Reading a minibinder interface on the PhnB protein

How does a small protein grip a surface that is partly oily, partly polar and partly made of loops? That is the problem posed by this site on the PhnB protein from Pseudokineococcus, where methionines, prolines and an isoleucine lie among hydroxyl groups, amides and acids. Covering nonpolar groups is generally favorable, but covering a polar group costs energy unless something replaces the water it loses.

We follow an 82-residue minibinder through trials in which a script makes a substitution in the best design so far. All structures and changes in binding come from a computational model of the interface, and none is measured.

The target sequence, which may be one domain of the protein: MAVEISPYLYPRGDVREALETYRRALRGSEPEVTTYGQIGMPDPASADLVANAMLRSEVVGVLMVSDYPPGMPEEQRPPAGGLAVWGDDGPMLEAAWEVLSEGAEVHQDLSPSPWGTRFGTLTDRWGVSWMFDVAAPATA

The starting binder: MRFRVATLVNAKLKERADYASLEEAVRAIMRYKERKGITSITEEELRRDLRDVAENYPVGGVMPHKFRSNGDFIIVFVIKLD

Folding the sequences together gives this model.
Amino acid sequence: MAVEISPYLYPRGDVREALETYRRALRGSEPEVTTYGQIGMPDPASADLVANAMLRSEVVGVLMVSDYPPGMPEEQRPPAGGLAVWGDDGPMLEAAWEVLSEGAEVHQDLSPSPWGTRFGTLTDRWGVSWMFDVAAPATA
Amino acid sequence: MRFRVATLVNAKLKERADYASLEEAVRAIMRYKERKGITSITEEELRRDLRDVAENYPVGGVMPHKFRSNGDFIIVFVIKLD
């Protein structure tokens, strides 16, 4: 059975900077990026906006990111989006948290939770929401 | 009214063409969907979407249509040219 889920985020502001930050946080490879200028957008003011980007990593599989389409009515614009990142690779998760937390609005520091993990939430510099839940490493 | 239709497959631009009318653009997109086995939007829904672009978007306004086909993520962008 082949069913996949891929998140699609709309960071507010400098989407290319957001994309590089997500690449670092999620240990991604160099993303594929196409801009509106590359697809022949007639307005040069929109030419550097990201039409679609695809970031691949072992953590997320495929993450897609773009600017809002030029000319889209504001009331039709989707939210920036959000992800939950969780598991037992503490060093990876803590490094990702540190990358994403720079300049972020931290709602709850990554700290002990009532269910025995370390839990934290933040909204990053581009308005994307993140939830982290760090479990102890599995024991054999 | 002229439309530019640009098709990205996994974030890479694969096709781009201009069409002199809404109906030509609709026909081109429907032919593409048929070639790719895409059934997620009907011709009537597509026509309605492009009419909305023609009537309510500024010149340069863009409407994406997102599809999956054979493991690929495909976006067809419709750009209002005039």

The binder meets the target mainly through its four strands and nearby loops. The first trial is Ile75Leu, in the fourth strand, where the isoleucine rests against the target's Asn52. In the event of this substitution, affinity will probably stay put. Leucine reaches the same asparagine, so the position seems to accept either branching pattern in a hydrocarbon of this size. A tie does not displace the best design so far, and Ile75 stays.

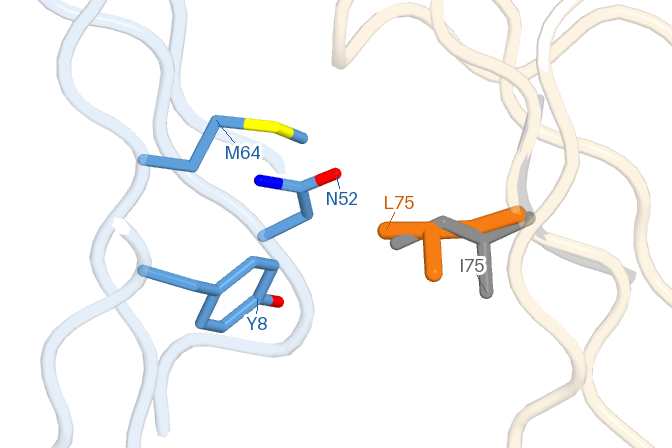
Ile75Leu near the target's Tyr8, Asn52 and Met64, with the old side chain gray, the new one orange and target residues blue. Throughout, dashed lines are the polar contacts of just the one model drawn; some don't hold up in repeat predictions, and the text doesn't count them.

Next comes Leu8Phe in the binder's first strand, where leucine lies against the target's Thr34. The variant's predicted affinity sinks far below that of the starting design. The model cannot place this binder on the target with confidence, so there are no new contacts to read. A rigid ring may be too bulky for the space, and leucine is kept.

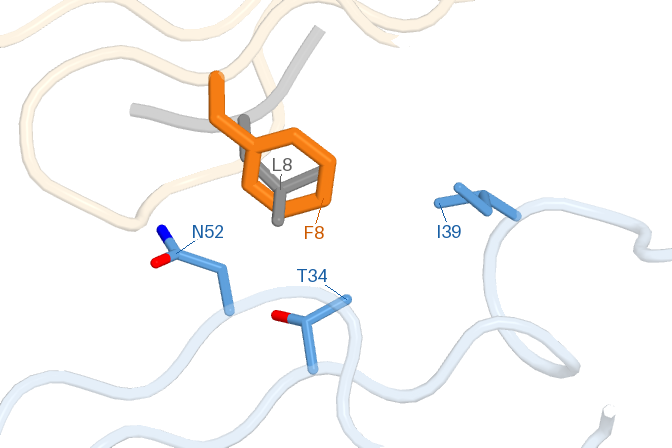
Leu8Phe with the target's Thr34, Ile39 and Asn52.

Gly61Tyr adds a large side chain to the third strand, at a glycine that only grazes the target's Pro70 and Gly71. Given this change, the model would expect essentially unaltered binding. Tyrosine leans on Gly71, but the binder's Pro58 loses that same partner, and its Val62 loses a backbone hydrogen bond to Pro70. The gains and losses may cancel, and glycine remains.

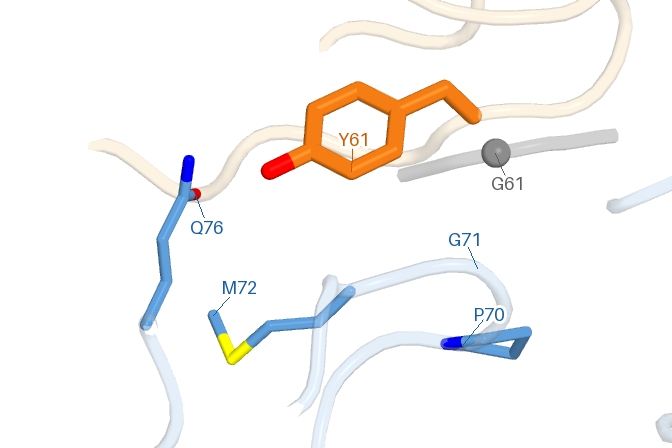
Gly61Tyr beside the target's Pro70, Gly71, Met72 and Gln76.

Phe73His alters a fourth-strand ring that sits against the target's Tyr8, Met54 and Met64. The variant is predicted to gain affinity. Histidine gives up Tyr8, keeps both methionines and forms a hydrogen bond to the target's Ser6. Farther off, the binder's Asp52 bonds to the target's Gln76, and its Tyr57 and Pro64 reach the target's Met72. A flat ring with polar nitrogens probably suits a patch where a hydroxyl adjoins oily side chains. His73 is carried forward.

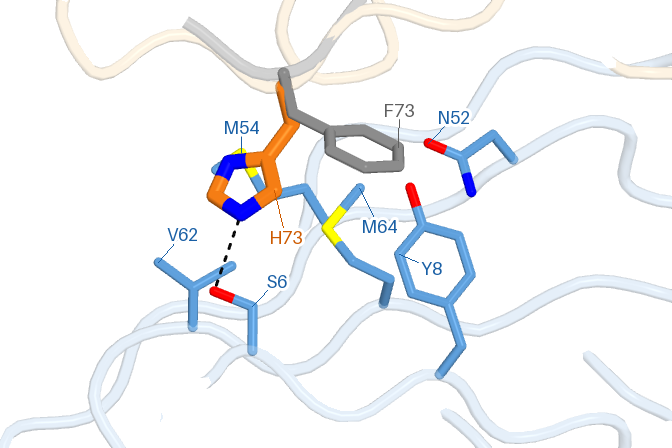
Phe73His among the target's Ser6, Tyr8, Asn52, Met54, Val62 and Met64.

Along the same strand, Phe77Trp enlarges a ring that nestles among the target's Tyr36, Ile39 and Ala51. In this variant, the binder's modelled hold is weaker. Tryptophan keeps those partners and adds Pro69, yet the binder's Leu13 leaves Ile39, its Tyr57 leaves Pro73, and its Asp52 loses Gln76. The larger ring may be nudging the two surfaces out of register, a reminder that touching more at one position need not help overall. Phe77 stays.

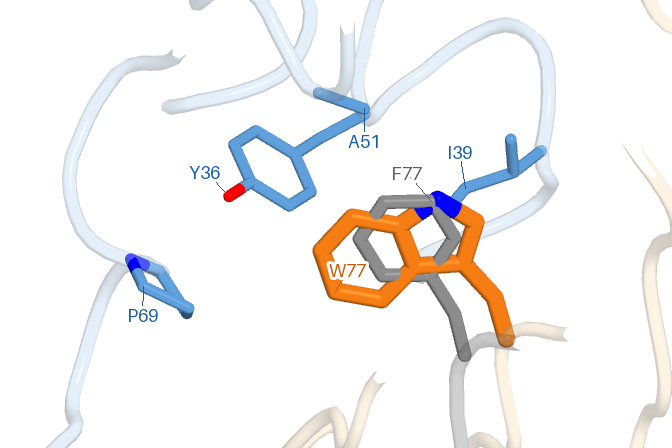
Phe77Trp with the target's Tyr36, Ile39, Ala51 and Pro69.

Arg4Ile replaces a first-strand arginine that lies over the target's Gly40 and hydrogen bonds to its backbone. With this substitution, affinity will probably stay where it is. Isoleucine only brushes Ile39, Gly40 and Pro42, while the binder's Arg16 picks up a bond to the backbone of Ile39. The original bond appears dispensable, perhaps because water or another donor can serve this stretch equally well. The design retains Arg4.

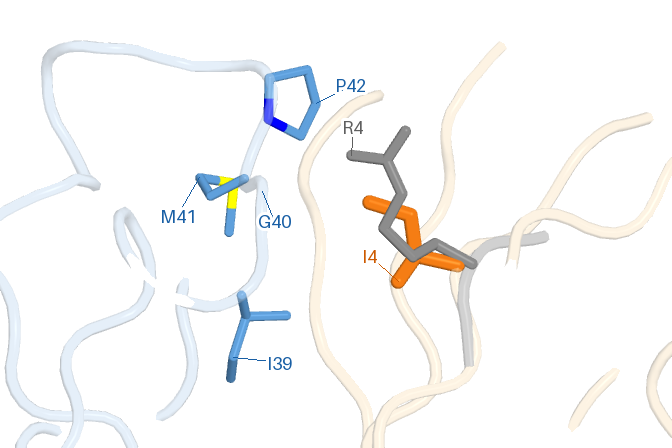
Arg4Ile alongside the target's Ile39, Gly40, Met41 and Pro42.

Ile79Asp puts an acid in the fourth strand, where isoleucine touches the target's Ile39 and Pro42. The variant's affinity probably falls far below that of the best design so far. Aspartate loses both partners and meets Met41 instead, and the binder also slackens around the target's Pro69 and Met72. A carboxylate is expensive to strip of water, and these nonpolar neighbors presumably offer nothing in return. Isoleucine stays.

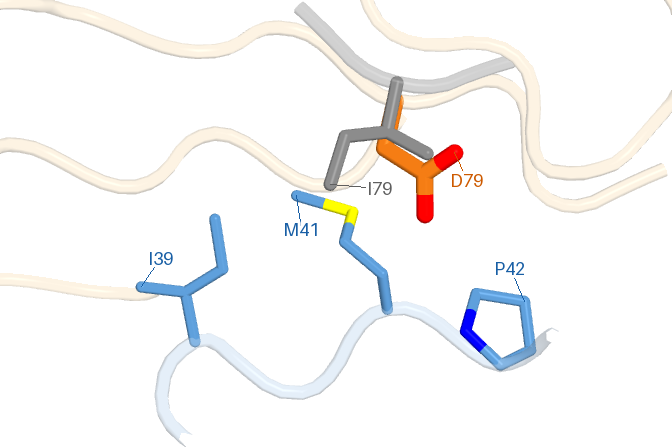
Ile79Asp near the target's Ile39, Met41 and Pro42.

Asn56Trp lies in the binder's second helix, where the asparagine scarcely reaches the target's Pro73. Here the model would expect diminished binding. Tryptophan finds no lasting partner on the target, and the bond from the binder's Asp52 to Gln76 disappears. The ring may disturb its own helix, though the contacts say little about the cause. Asn56 is retained.

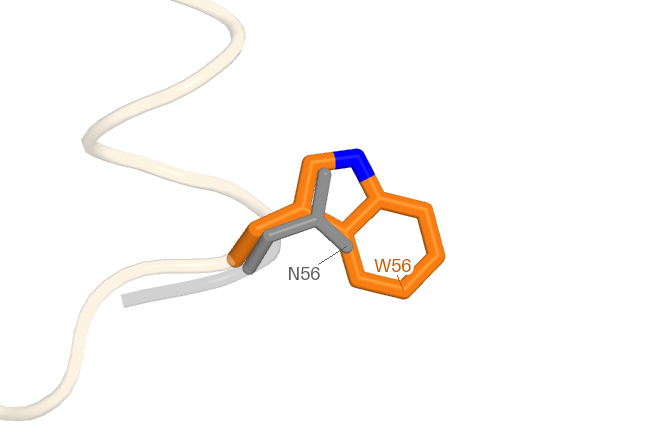
Asn56Trp, with no target residue close enough to be drawn.

Arg68Lys exchanges one positive side chain for another in the third strand, where arginine forms a salt bridge with the target's Glu4. The variant is expected to keep about the same affinity. Lysine makes the same bridge, which suggests that arginine's particular shape is not required. Whether the charge itself is needed remains untested. Arg68 stays in place.

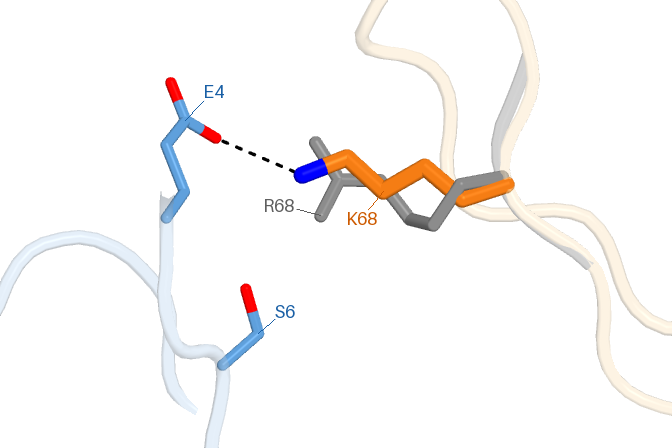
Arg68Lys with the target's Glu4 and Ser6.

Nearby, Lys66Tyr replaces a lysine that runs along the target's Tyr8 and hydrogen bonds to its Tyr10. In this variant, the computed hold on the target is weaker. Tyrosine reproduces both interactions, but the binder's His73 loses Ser6, its Pro64 loses Met72 and its Asp52 loses Gln76. A stiff ring may reach the same partners only by shifting the rest of the binder. Lysine is kept.

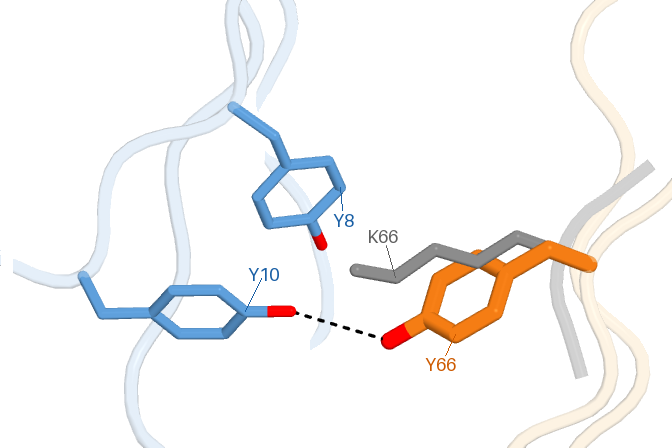
Lys66Tyr against the target's Tyr8 and Tyr10.

Lys66Arg changes the same lysine, with its contacts to Tyr8 and Tyr10, while preserving the charge. In the event of this substitution, affinity will probably decrease. Arginine hydrogen bonds to both tyrosines, but the binder's Asp52 and Tyr57 lose their bonds to the target's Gln76, and Tyr57 leaves Met72. Tyrosine and arginine both end in broad, flat groups, so the likeliest reading is that lysine's slimness matters. Lys66 stays again.

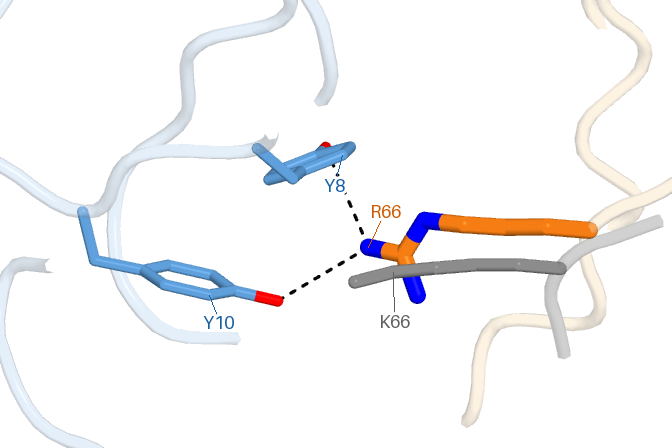
Lys66Arg beside the target's Tyr8 and Tyr10.

Pro58His falls in a binder loop, where proline rests on the target's Gly71. The variant's predicted affinity drops below that of the best design so far. Histidine only skims Gly71, and once more the binder's Asp52 and Tyr57 lose their bonds to Gln76. Proline restricts its own backbone, so it may hold this loop in a shape that presents its neighbors well. It remains in the design.

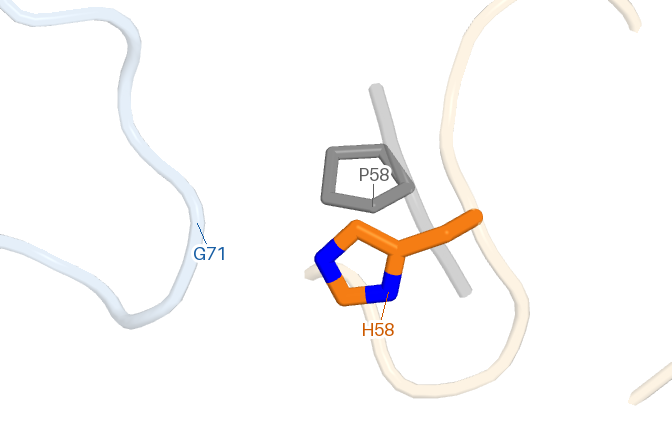
Pro58His next to the target's Gly71.

His73Leu returns to the histidine that bonds to the target's Ser6 and contacts its Met54 and Met64. Given this substitution, the model would expect greatly diminished binding. Leucine still touches both methionines but cannot bond to the serine. Phenylalanine also lacks that ability and also trails histidine, so the polar interaction probably matters, and leucine gives up the flat ring as well. His73 is retained.

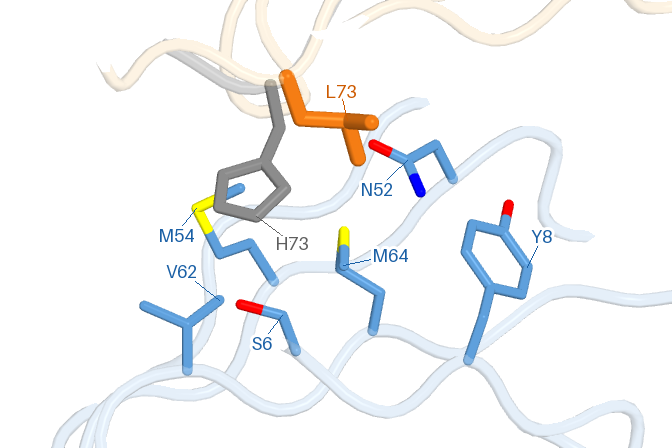
His73Leu amid the target's Ser6, Tyr8, Asn52, Met54, Val62 and Met64.

Arg16Ile changes a second-strand arginine that lies against the target's Ile39 and bonds to the backbone of Gln38. The variant is predicted to match the affinity of the best design so far. Isoleucine keeps the Ile39 contact without the bond, while the binder's Arg4 now bonds to the backbone of Ile39. This mirrors Arg4Ile and hints that either arginine can cover for the other. Arg16 stays.

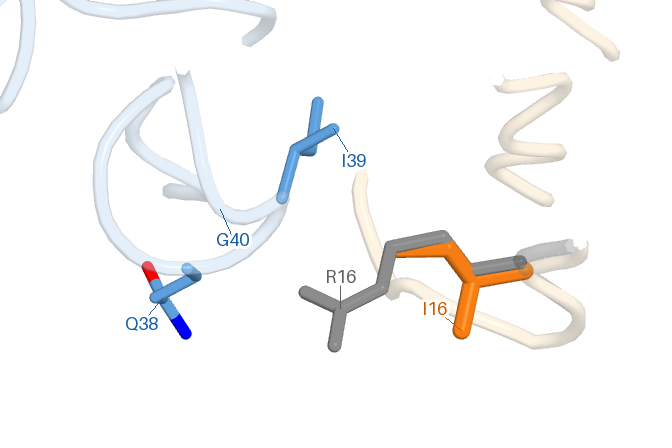
Arg16Ile with the target's Gln38, Ile39 and Gly40.

Ala6Lys lengthens a first-strand side chain whose methyl group touches the target's Ile39. In this variant, the binder's predicted hold is far weaker. No trustworthy bound arrangement emerges, so any explanation rests on the earlier structure. There, a long charged chain would probably crowd the target around Ile39 and bring its charge into nonpolar surroundings. Size and charge cannot be separated by this trial, and alanine is kept.

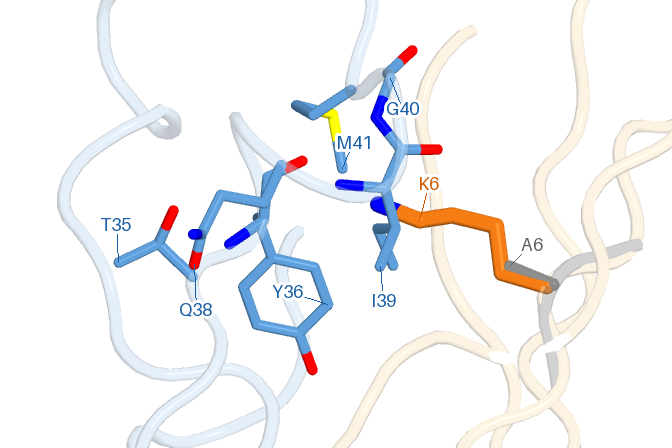
Ala6Lys laid onto the earlier design's pose, with the target's Thr35, Tyr36, Gln38, Ile39, Gly40 and Met41.

Val62His alters the binder's third strand, where valine contacts the target's Tyr36, Pro69 and Pro70 and makes a backbone hydrogen bond with Pro70. With this substitution, affinity will probably go down. Histidine keeps Tyr36 and Pro69 and adds Met41, but loses Pro70 altogether. Gly61Tyr shed the same backbone bond at no evident cost, so the poorer fit of a larger, polar ring among these side chains may matter more. Valine stays.

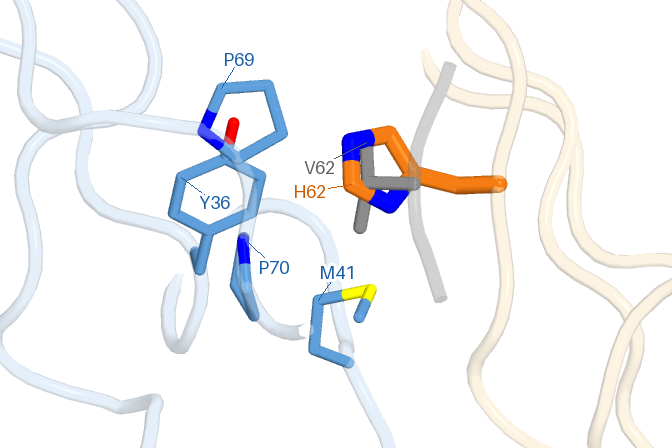
Val62His among the target's Tyr36, Met41, Pro69 and Pro70.

Gly60Asn gives a side chain to a third-strand glycine that makes only glancing contact with the target's Met41, Pro42 and Pro70. The variant's affinity probably rises above that of the best design so far. Asparagine settles against Met41, Pro42 and Asp43, while the binder's Ile79 gains Met41 and its Arg16 gains Gly40. A small amide seems to fill a gap along this target loop while staying compatible with the acid. Asn60 is carried forward alongside His73.

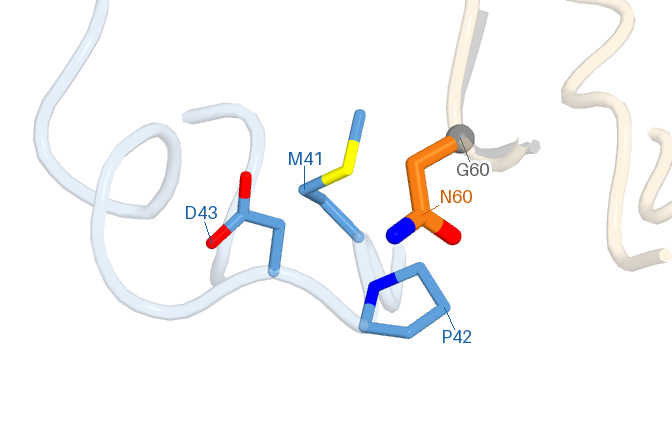
Gly60Asn beside the target's Met41, Pro42 and Asp43.

Leu8Gln revisits the binder's leucine that lies against the target's Thr34. Here the model would expect sharply diminished binding. Glutamine hydrogen bonds to the target's Thr34 and Asn52, but the binder's Asn10, Ala11 and Lys12 lose contact with Met54, Ala53 and Glu32, respectively. The new bonds apparently do not pay for unseating the adjoining turn. Taken with Leu8Phe, this suggests a need for both leucine's shape and its nonpolar character, and leucine stays.

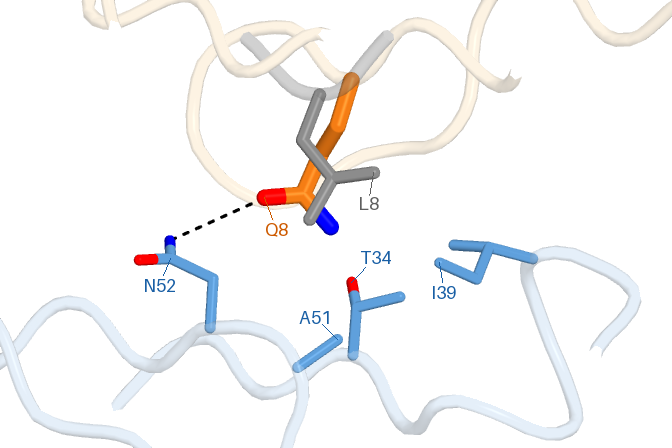
Leu8Gln with the target's Thr34, Ile39, Ala51 and Asn52.

Asn60Val replaces the binder's asparagine that rests along the target's Met41, Pro42 and Asp43. The variant is predicted to lose a great deal of affinity. Valine keeps Met41 and Pro42 but misses Asp43, and the binder's Asp52 and Tyr57 lose Gln76 and Met72, respectively. Filling the gap is evidently not enough. Glycine and asparagine both tolerate backbone angles that valine resists, which may contribute along with the lost polarity. Asn60 is kept.

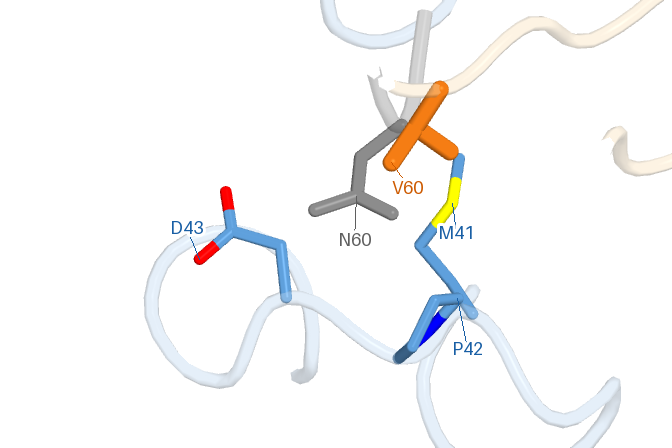
Asn60Val near the target's Met41, Pro42 and Asp43.

The best design overall therefore combines Phe73His and Gly60Asn. It is predicted to bind far better than the starting design, and its interface is modelled with confidence.

Its sequence: MRFRVATLVNAKLKERADYASLEEAVRAIMRYKERKGITSITEEELRRDLRDVAENYPVNGVMPHKFRSNGDHIIVFVIKLD

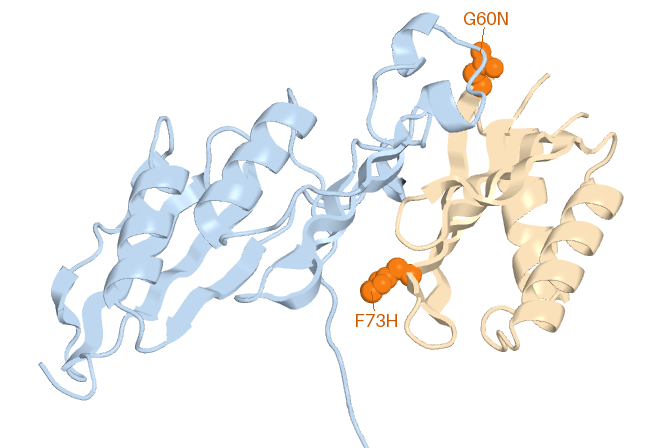
The whole final complex, with the target pale blue, the binder pale orange and the side chains that differ from the start as orange spheres.

What does this target want from a binder? The predictions favor a closely fitted nonpolar center around the target's Thr34, Tyr36 and Ile39, supplied by a small Ala6, aliphatic Leu8, Val62 and Ile79, and a ring no larger than Phe77. Beside that center they favor modest polar side chains, with His73 where the target's Ser6 meets its methionines and Asn60 along the loop from Met41 to Asp43. They also prefer a slender Lys66 at the target's Tyr8 and Tyr10, and Pro58 against its Gly71. The binder's positions 4, 16, 61, 68 and 75 each tolerate the one alternative tried.

The predictions argue against extra bulk or charge in the center, purely hydrocarbon side chains at binder positions 60 and 73, and a large ring at 56. They also argue against adding a local contact at the expense of the fit elsewhere. Many variants with weaker predicted binding lose the bond from the binder's Asp52 to the target's Gln76, and although no trial tests it directly, it may be a useful sign that the whole binder is still well seated.